Biochemist: The target is a DUF1653-like domain protein from an unclassified Caudoviricetes virus.

Its sequence: MAGFNMHKPFADNVEREFKLVTSPEKLKMLLETLQHLHDSEFALDDQLEVVESLLVQTQTMCNTIVQGVWEHSKKGTQYLVTKVGRDADDLTMKVYYTDLTTGQAWDRPCHEWLEYVQVYDAQVPRFQLIHAHTVQSSIK

The starting antibody Fv, numbered sequentially along each chain: VH: EVQLQQSGAELVKPGASVKISCKASGYTFTIYIINWVKQSRGKSLEWIGYINSGDGSTNYNQRFKGKATLTVDKSSSTAYIQLNSLTSEDSAVYYCARGPGVRTEYFAYWGQGTSVTVSS VL: DIVMTQTTSSLSASLGDRVTISCRASQDIDDELNWYQQKPDGTVKLLLYYTDDLASGVPSRFSGSGSGTDYSLTISNLEPEDIATYYCQQTVNLPFTFGGGTKLEIK

Here is the predicted structure of the unmutated complex.
Amino acid sequence: MAGFNMHKPFADNVEREFKLVTSPEKLKMLLETLQHLHDSEFALDDQLEVVESLLVQTQTMCNTIVQGVWEHSKKGTQYLVTKVGRDADDLTMKVYYTDLTTGQAWDRPCHEWLEYVQVYDAQVPRFQLIHAHTVQSSIK
Amino acid sequence: EVQLQQSGAELVKPGASVKISCKASGYTFTIYIINWVKQSRGKSLEWIGYINSGDGSTNYNQRFKGKATLTVDKSSSTAYIQLNSLTSEDSAVYYCARGPGVRTEYFAYWGQGTSVTVSS
Amino acid sequence: DIVMTQTTSSLSASLGDRVTISCRASQDIDDELNWYQQKPDGTVKLLLYYTDDLASGVPSRFSGSGSGTDYSLTISNLEPEDIATYYCQQTVNLPFTFGGGTKLEIK
């Protein structure tokens, strides 16, 4: 159960990973609930259920980042998003992409990809989808 | 290749109106923002405003509200600026310009400019 | 409106020289500063964006620097095709505004 130990790194991981899928008020309530379960030595299965629910919610938000060509709204540079996945070590959802100017492959956290920036007179997504790529075919 | 081709020079009388065209080619017109820029003789560049070629939405520099009207014709991939109630202060070269990206605020592609001379 | 000032309106230099053109903003523009070259025939070209990023096809002898309110464009190894007027532009706030221009001439 990596990340469920009884010290500060677990709380920090929860806050960082799940800020995309909950409000500040709900996040505060969740952190207080997890601290209460931890302090009371409550059943480990309840803690796992909460974390699993948050991982699913985070996955759902990050899946809106489809494969295809995206453009940075401020810089105008273009990127091919090749996949979205969860880092096996720290459970961070990441976007994997190729810089179409240089050919270099990169990654970054999904929450950074989904940020908004000021452009002209509007707040717009930092990255805008230019066109989605073909969905992989599943035979059957 | 991206090209912005503007209509020819205009010689007009005070009080008249003029409409300048900016025909786009080499890209998907409707997903980009078109900006318009004025340059009076011997002076710097002034940003007039933008138009979103997709939904027709605009934003104008306050100094040009009531003077300039920006429109697009999606079927011909053409942006327009109309200048009303012309005075000698409107004599200038007018440029259309586009950023490198769909929303970028700096201009990688420029039309050749259209000279407007207001003369009595 | 943010006022962009290029105090040097005209500059003479020799081929091969290193030239620096200054641009000052009336308030902090958070590195959102672009440079344009206008040839004598009126043709306008983007040189640099976001202070120091080179536009596509621009030679590496052009470079930019600055932060806050003070920015500059540097041309190393000046060439004949660099005869032009250079304008800075801020894009942090609407309306976008340009400097007054610096005309570069070869001695």

Structural biologist: All structures and binding effects here are computational predictions, not experimental measurements.

Biochemist: Does heavy-chain E105I leave the predicted affinity intact?

Structural biologist: No, it drops sharply. Glu105, in CDR-H3, forms a salt bridge with the target's Lys74, hydrogen-bonds to its Tyr120 backbone and rests against Val119 and Tyr120. Isoleucine can make neither polar interaction, which probably explains why no reliable pose emerges. The starting design remains the baseline.

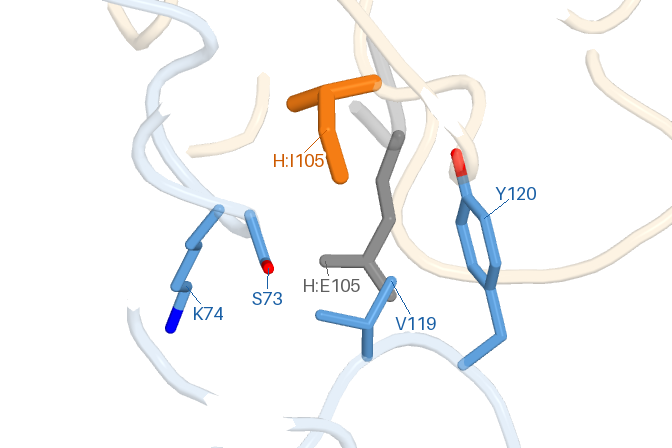
Heavy-chain E105I, with the old side chain in gray, the new one in orange, and target residues including Lys74, Val119 and Tyr120 in blue. Here and below, any dashes link polar atoms that lie close in one sampled model; the text follows the consensus of the predictions, so the two can differ.

Biochemist: Could heavy-chain N35R+G101Y give a tighter hold on the target?

Structural biologist: No, the predicted hold is much looser, with no dependable pose. Asn35 in CDR-H1 hydrogen-bonds to and lies against the target's Tyr120, while Gly101 in CDR-H3 just grazes its Glu71 and Gly76. Both replacements are far bulkier, so either could crowd the interface.

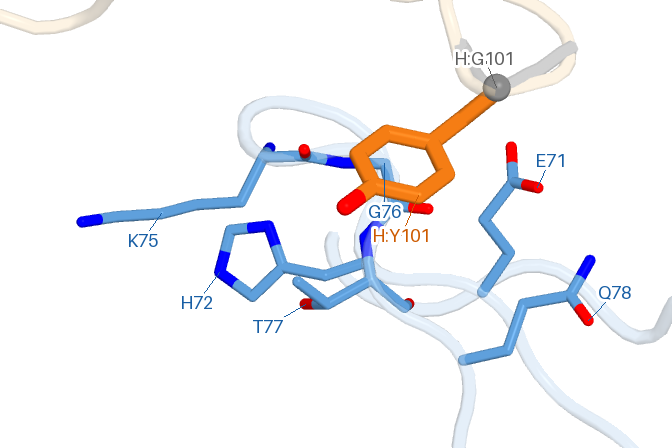
Heavy-chain G101Y overlaid on the baseline pose, near target Glu71, Lys75 and Gly76.

Biochemist: What is the expected outcome of heavy-chain R103N+Y106W?

Structural biologist: Binding is predicted to diminish. In CDR-H3, Asn103 keeps arginine's hydrogen bond to the target's Gln128 but touches Val119 instead of Val124. Trp106 leans on the target's Lys74 and Lys75, without tyrosine's hydrogen bond to the Lys75 backbone. Either change could be responsible.

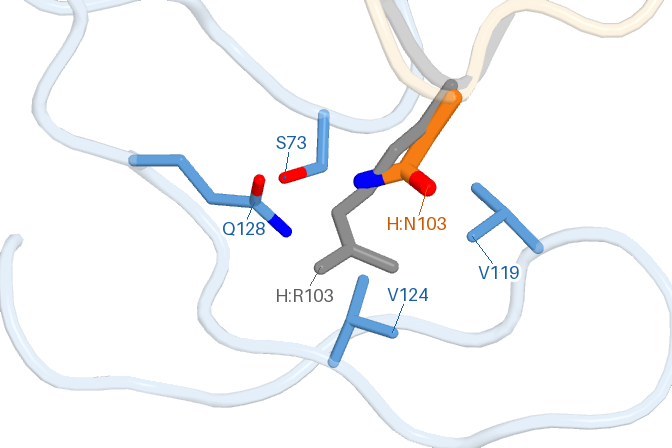
Heavy-chain R103N with target Val119, Val124 and Gln128.

Biochemist: Is affinity predicted to survive heavy-chain G101I+light-chain E32N?

Structural biologist: No, it falls steeply, and the antibody cannot be placed with confidence. Isoleucine adds a branched side chain where glycine may leave little room. Asparagine removes the charge with which Glu32, in CDR-L1, pairs with the target's Lys74. The two effects cannot be separated.

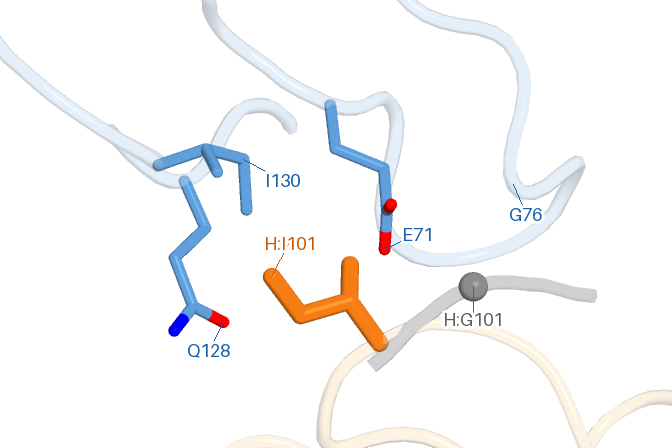
Heavy-chain G101I overlaid on the baseline pose, near target Glu71, Gly76, Gln128 and Ile130.

Biochemist: Might heavy-chain N59L+R103I tighten the hold?

Structural biologist: Yes, a tighter hold is predicted, and this becomes the baseline. In CDR-H2, Leu59 gives up asparagine's hydrogen bond to the target's Asp121 and nestles against both Tyr120 and Asp121. Ile103 loses the bond to the target's Gln128 but now covers Ser73 and Val119 as well as Val124. Heavy-chain Trp47 also reaches Tyr120, while heavy-chain Tyr50 lets go of Asp121. Added nonpolar contact seems to outweigh the lost hydrogen bonds, though neither substitution can take the credit alone.

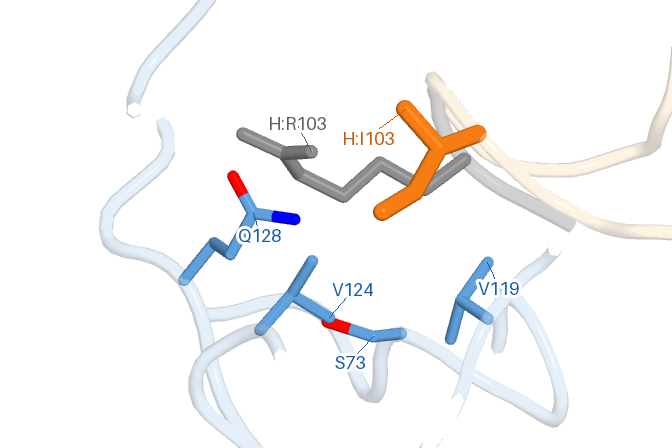
Heavy-chain R103I with target Ser73, Val119, Val124 and Gln128, the old binder overlaid on the new pose.

Biochemist: What should we expect from heavy-chain V102R?

Structural biologist: Binding is predicted to improve, so the substitution joins the baseline. This CDR-H3 residue keeps its backbone hydrogen bond to the target's Glu71, while its side chain shifts from Glu71 to Ile130. Arginine's long stem suits that nonpolar neighbor. Its charge might also help near Glu71, but no salt bridge appears.

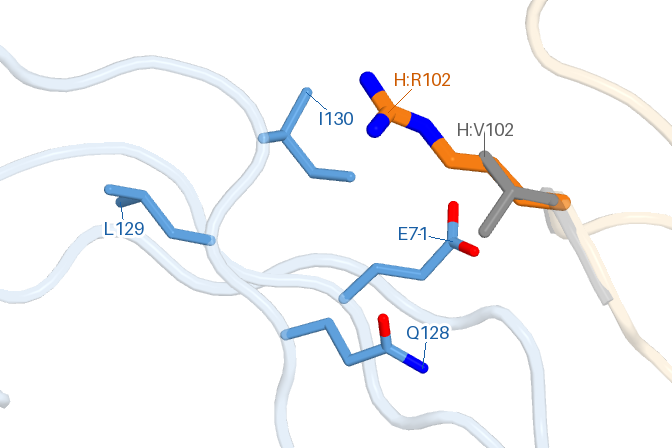
Heavy-chain V102R with target Glu71, Gln128 and Ile130.

Biochemist: Does heavy-chain I103F+Y106F preserve the modelled affinity?

Structural biologist: Yes, it stays about the same, and the baseline stands. Phe103 keeps the target's Val119 and exchanges Ser73 and Val124 for Gln128. Phe106 still rests on the target's Lys75 but has no hydroxyl to bond with its backbone. Heavy-chain Tyr50 regains Asp121 as heavy-chain Trp47 and Leu59 leave Tyr120, so gains and losses may cancel.

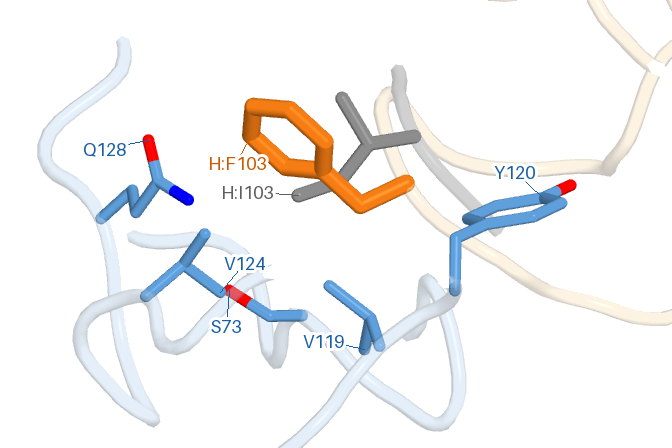
Heavy-chain I103F with target Ser73, Val119, Val124 and Gln128.

Biochemist: Could heavy-chain L59F+T104I strengthen the grip?

Structural biologist: No, a looser grip is predicted. Phe59 touches the target's Asp121 but no longer Tyr120. In CDR-H3, Ile104 meets the target's Ser73 and Gly76, and the backbone hydrogen bond from Thr104 to Tyr120 disappears. So does the one from heavy-chain Arg102 to Glu71. That suggests a displaced loop, which new light-chain contacts with Lys74 do not offset.

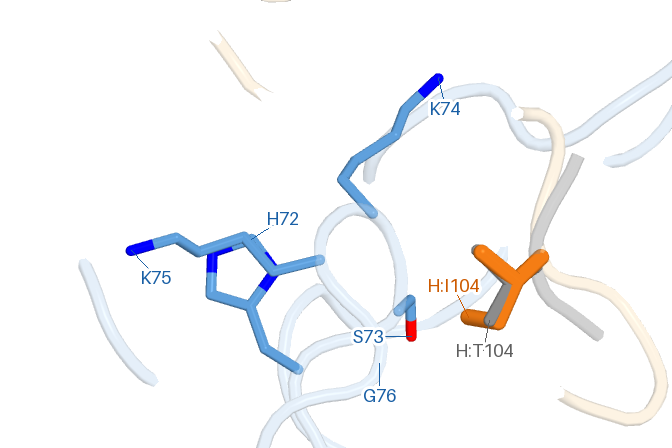
Heavy-chain T104I with target Ser73, Lys75 and Gly76.

Biochemist: What is the likely outcome of heavy-chain I31D+Y106H?

Structural biologist: The predicted binding improves, and both substitutions are carried forward. Position 31, in CDR-H1, has no lasting target contact before or after. His106 stays against the target's Lys75 without tyrosine's hydrogen bond, and light-chain Tyr49 now meets that lysine too. The smaller ring may make room for it, but the contacts do not clearly explain the gain or assign it to either substitution.

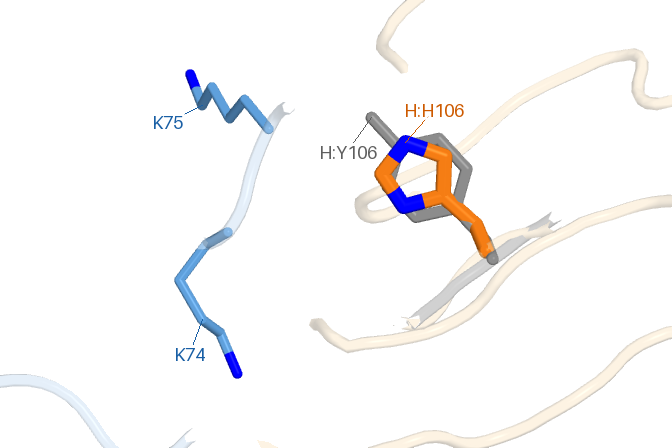
Heavy-chain Y106H with target Lys74 and Lys75.

Biochemist: Does heavy-chain L59F+light-chain L94V leave the computed affinity intact?

Structural biologist: Yes, it is essentially unchanged, so we keep the baseline. Val94, in CDR-L3, contacts the target's Tyr120 and Asp121 just as leucine does. Phe59 again loses Tyr120, while heavy-chain Tyr50 recovers its bond to Asp121. Since Phe59 is tolerated here, T104I looks the likelier cause of the earlier decline, although the backgrounds differ.

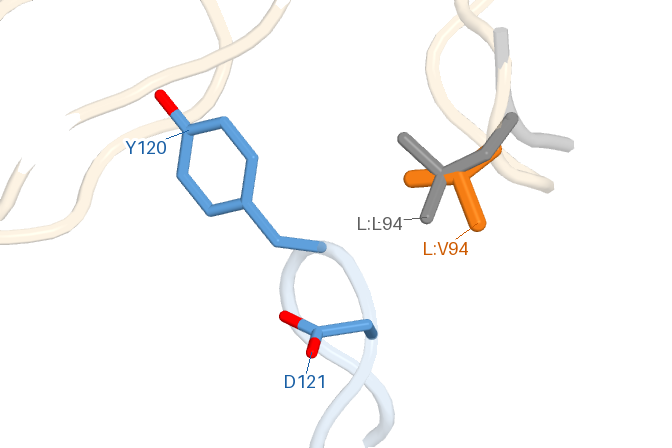
Light-chain L94V with target Tyr120 and Asp121.

Biochemist: Could heavy-chain N35V+F107W give a firmer hold?

Structural biologist: No, the modelled hold is far looser. Val35 cannot supply asparagine's hydrogen bond to the target's Tyr120. Phe107, in CDR-H3, only brushes that tyrosine, and tryptophan makes no stable target contact. Light-chain Leu94 loses Tyr120 as well, so the pair seems to disturb the pocket around its ring.

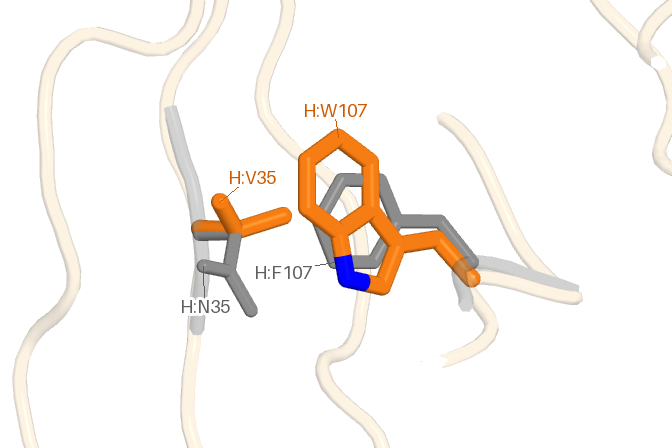
Heavy-chain N35V+F107W, the old binder overlaid on the new pose, with no target residue near enough to draw.

Biochemist: What is expected of heavy-chain E105D+light-chain D53R?

Structural biologist: Binding is expected to weaken. Asp105 retains the salt bridge to the target's Lys74 but loses the Tyr120 backbone bond, perhaps because it is shorter. In CDR-L2, Asp53 forms a salt bridge with the target's Lys75, whereas arginine sets one positive charge beside another. Both changes could plausibly contribute.

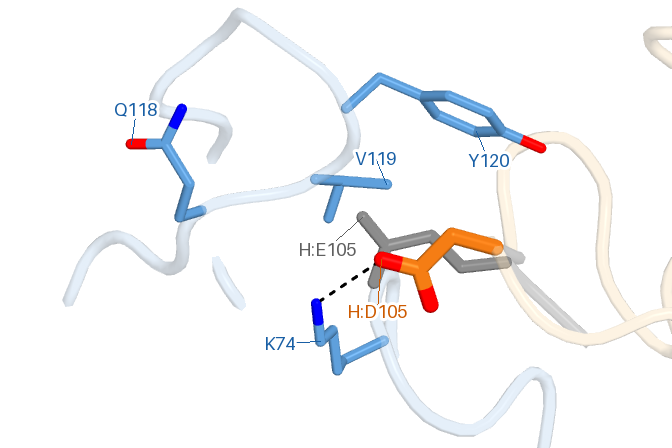
Heavy-chain E105D with target Lys74, Val119 and Tyr120.

Biochemist: Is the predicted affinity intact with heavy-chain I103E?

Structural biologist: No, it drops heavily, leaving no trustworthy pose. Ile103 lies on the target's Ser73, Val119 and Val124. Putting a carboxylate on this largely nonpolar patch probably costs it water without offering a compensating charge. The original arginine may cope because its long stem can make the contact.

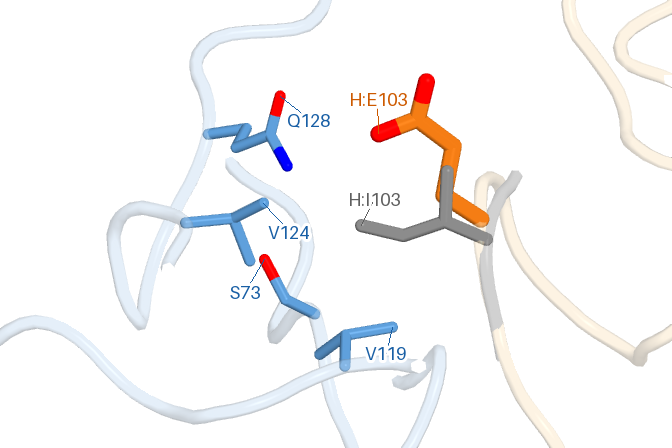
Heavy-chain I103E overlaid on the baseline pose, near target Ser73, Val119 and Val124.

Biochemist: Might heavy-chain E105L hold the target more tightly?

Structural biologist: No, a much looser hold is predicted. Leucine still sits against the target's Val119 and Tyr120, but the Lys74 salt bridge and the Tyr120 backbone bond are gone. Nonpolar contact alone appears insufficient here.

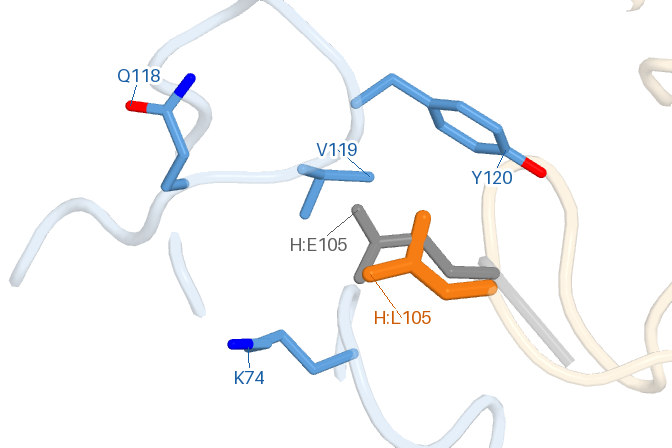
Heavy-chain E105L with target Lys74, Val119 and Tyr120.

Biochemist: What is the expected outcome of heavy-chain G101K+light-chain E32Y?

Structural biologist: The predicted binding is greatly diminished, with no convincing pose. Tyr32 cannot form glutamate's salt bridge with the target's Lys74, and Lys101 puts a long side chain where there was none, near its Glu71 and Gly76. Every replacement of Gly101 fares badly, but always alongside another substitution, so crowding remains an inference.

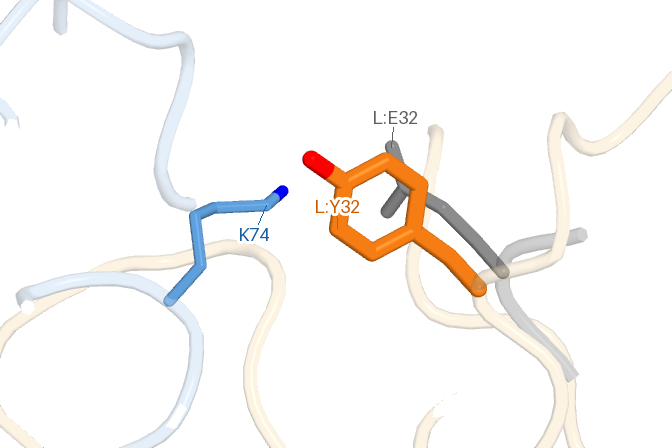
Light-chain E32Y overlaid on the baseline pose, near target Lys74.

Biochemist: Does heavy-chain E105Y maintain the predicted affinity?

Structural biologist: No, it drops, though less drastically than with leucine. Tyr105 hydrogen-bonds to the target's Lys74 and keeps contact with Val119 and Tyr120, but lacks the salt bridge and the backbone bond. Light-chain Tyr49 also loses Lys75. A neutral polar group seems only a partial stand-in for glutamate.

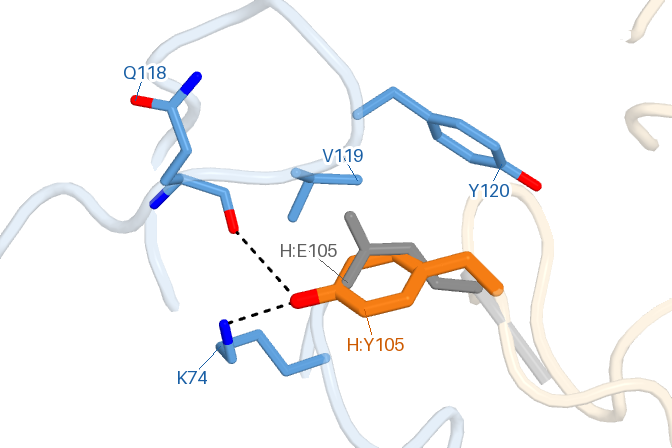
Heavy-chain E105Y with target Lys74, Val119 and Tyr120.

Biochemist: Which design comes out best overall?

Structural biologist: The one carrying heavy-chain I31D+N59L+V102R+R103I+Y106H, with the light chain unchanged. It is predicted to bind far better than the start, and its modelled interface is moderately confident.

Its sequence: VH: EVQLQQSGAELVKPGASVKISCKASGYTFTDYIINWVKQSRGKSLEWIGYINSGDGSTLYNQRFKGKATLTVDKSSSTAYIQLNSLTSEDSAVYYCARGPGRITEHFAYWGQGTSVTVSS VL: DIVMTQTTSSLSASLGDRVTISCRASQDIDDELNWYQQKPDGTVKLLLYYTDDLASGVPSRFSGSGSGTDYSLTISNLEPEDIATYYCQQTVNLPFTFGGGTKLEIK

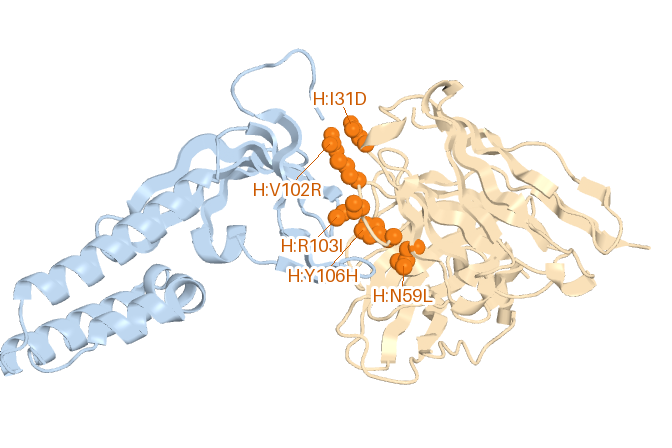
The final complex, with the target in pale blue, the binder in pale orange and the substituted side chains as orange spheres.

Biochemist: So what does this target want from a binder?

Structural biologist: The predictions favor enclosing the target's Tyr120 with nonpolar side chains: heavy-chain Ile33, Trp47, Tyr50 and Leu59, and light-chain Leu94 and Phe96. Heavy-chain Asn35 and the Thr104 backbone add hydrogen bonds to it.

They also favor acidic partners for the target's lysines: heavy-chain Glu105 and light-chain Glu32 for Lys74, and light-chain Asp53 for Lys75. Glu105 is the best-supported requirement, since it both pairs with Lys74 and bonds to the Tyr120 backbone. Elsewhere on the heavy chain, they prefer arginine at 102 against the target's Ile130, a hydrophobic residue at 103 by its Val119 and Val124, and perhaps a compact ring at 106 against its Lys75.

The clearest things to avoid are a nonpolar residue at heavy-chain 105 and glutamate at heavy-chain 103. On the evidence of paired substitutions only, the predictions also discourage bulk at heavy-chain 101, replacing heavy-chain Asn35 or Thr104, and removing or reversing the light-chain charges that face the lysines.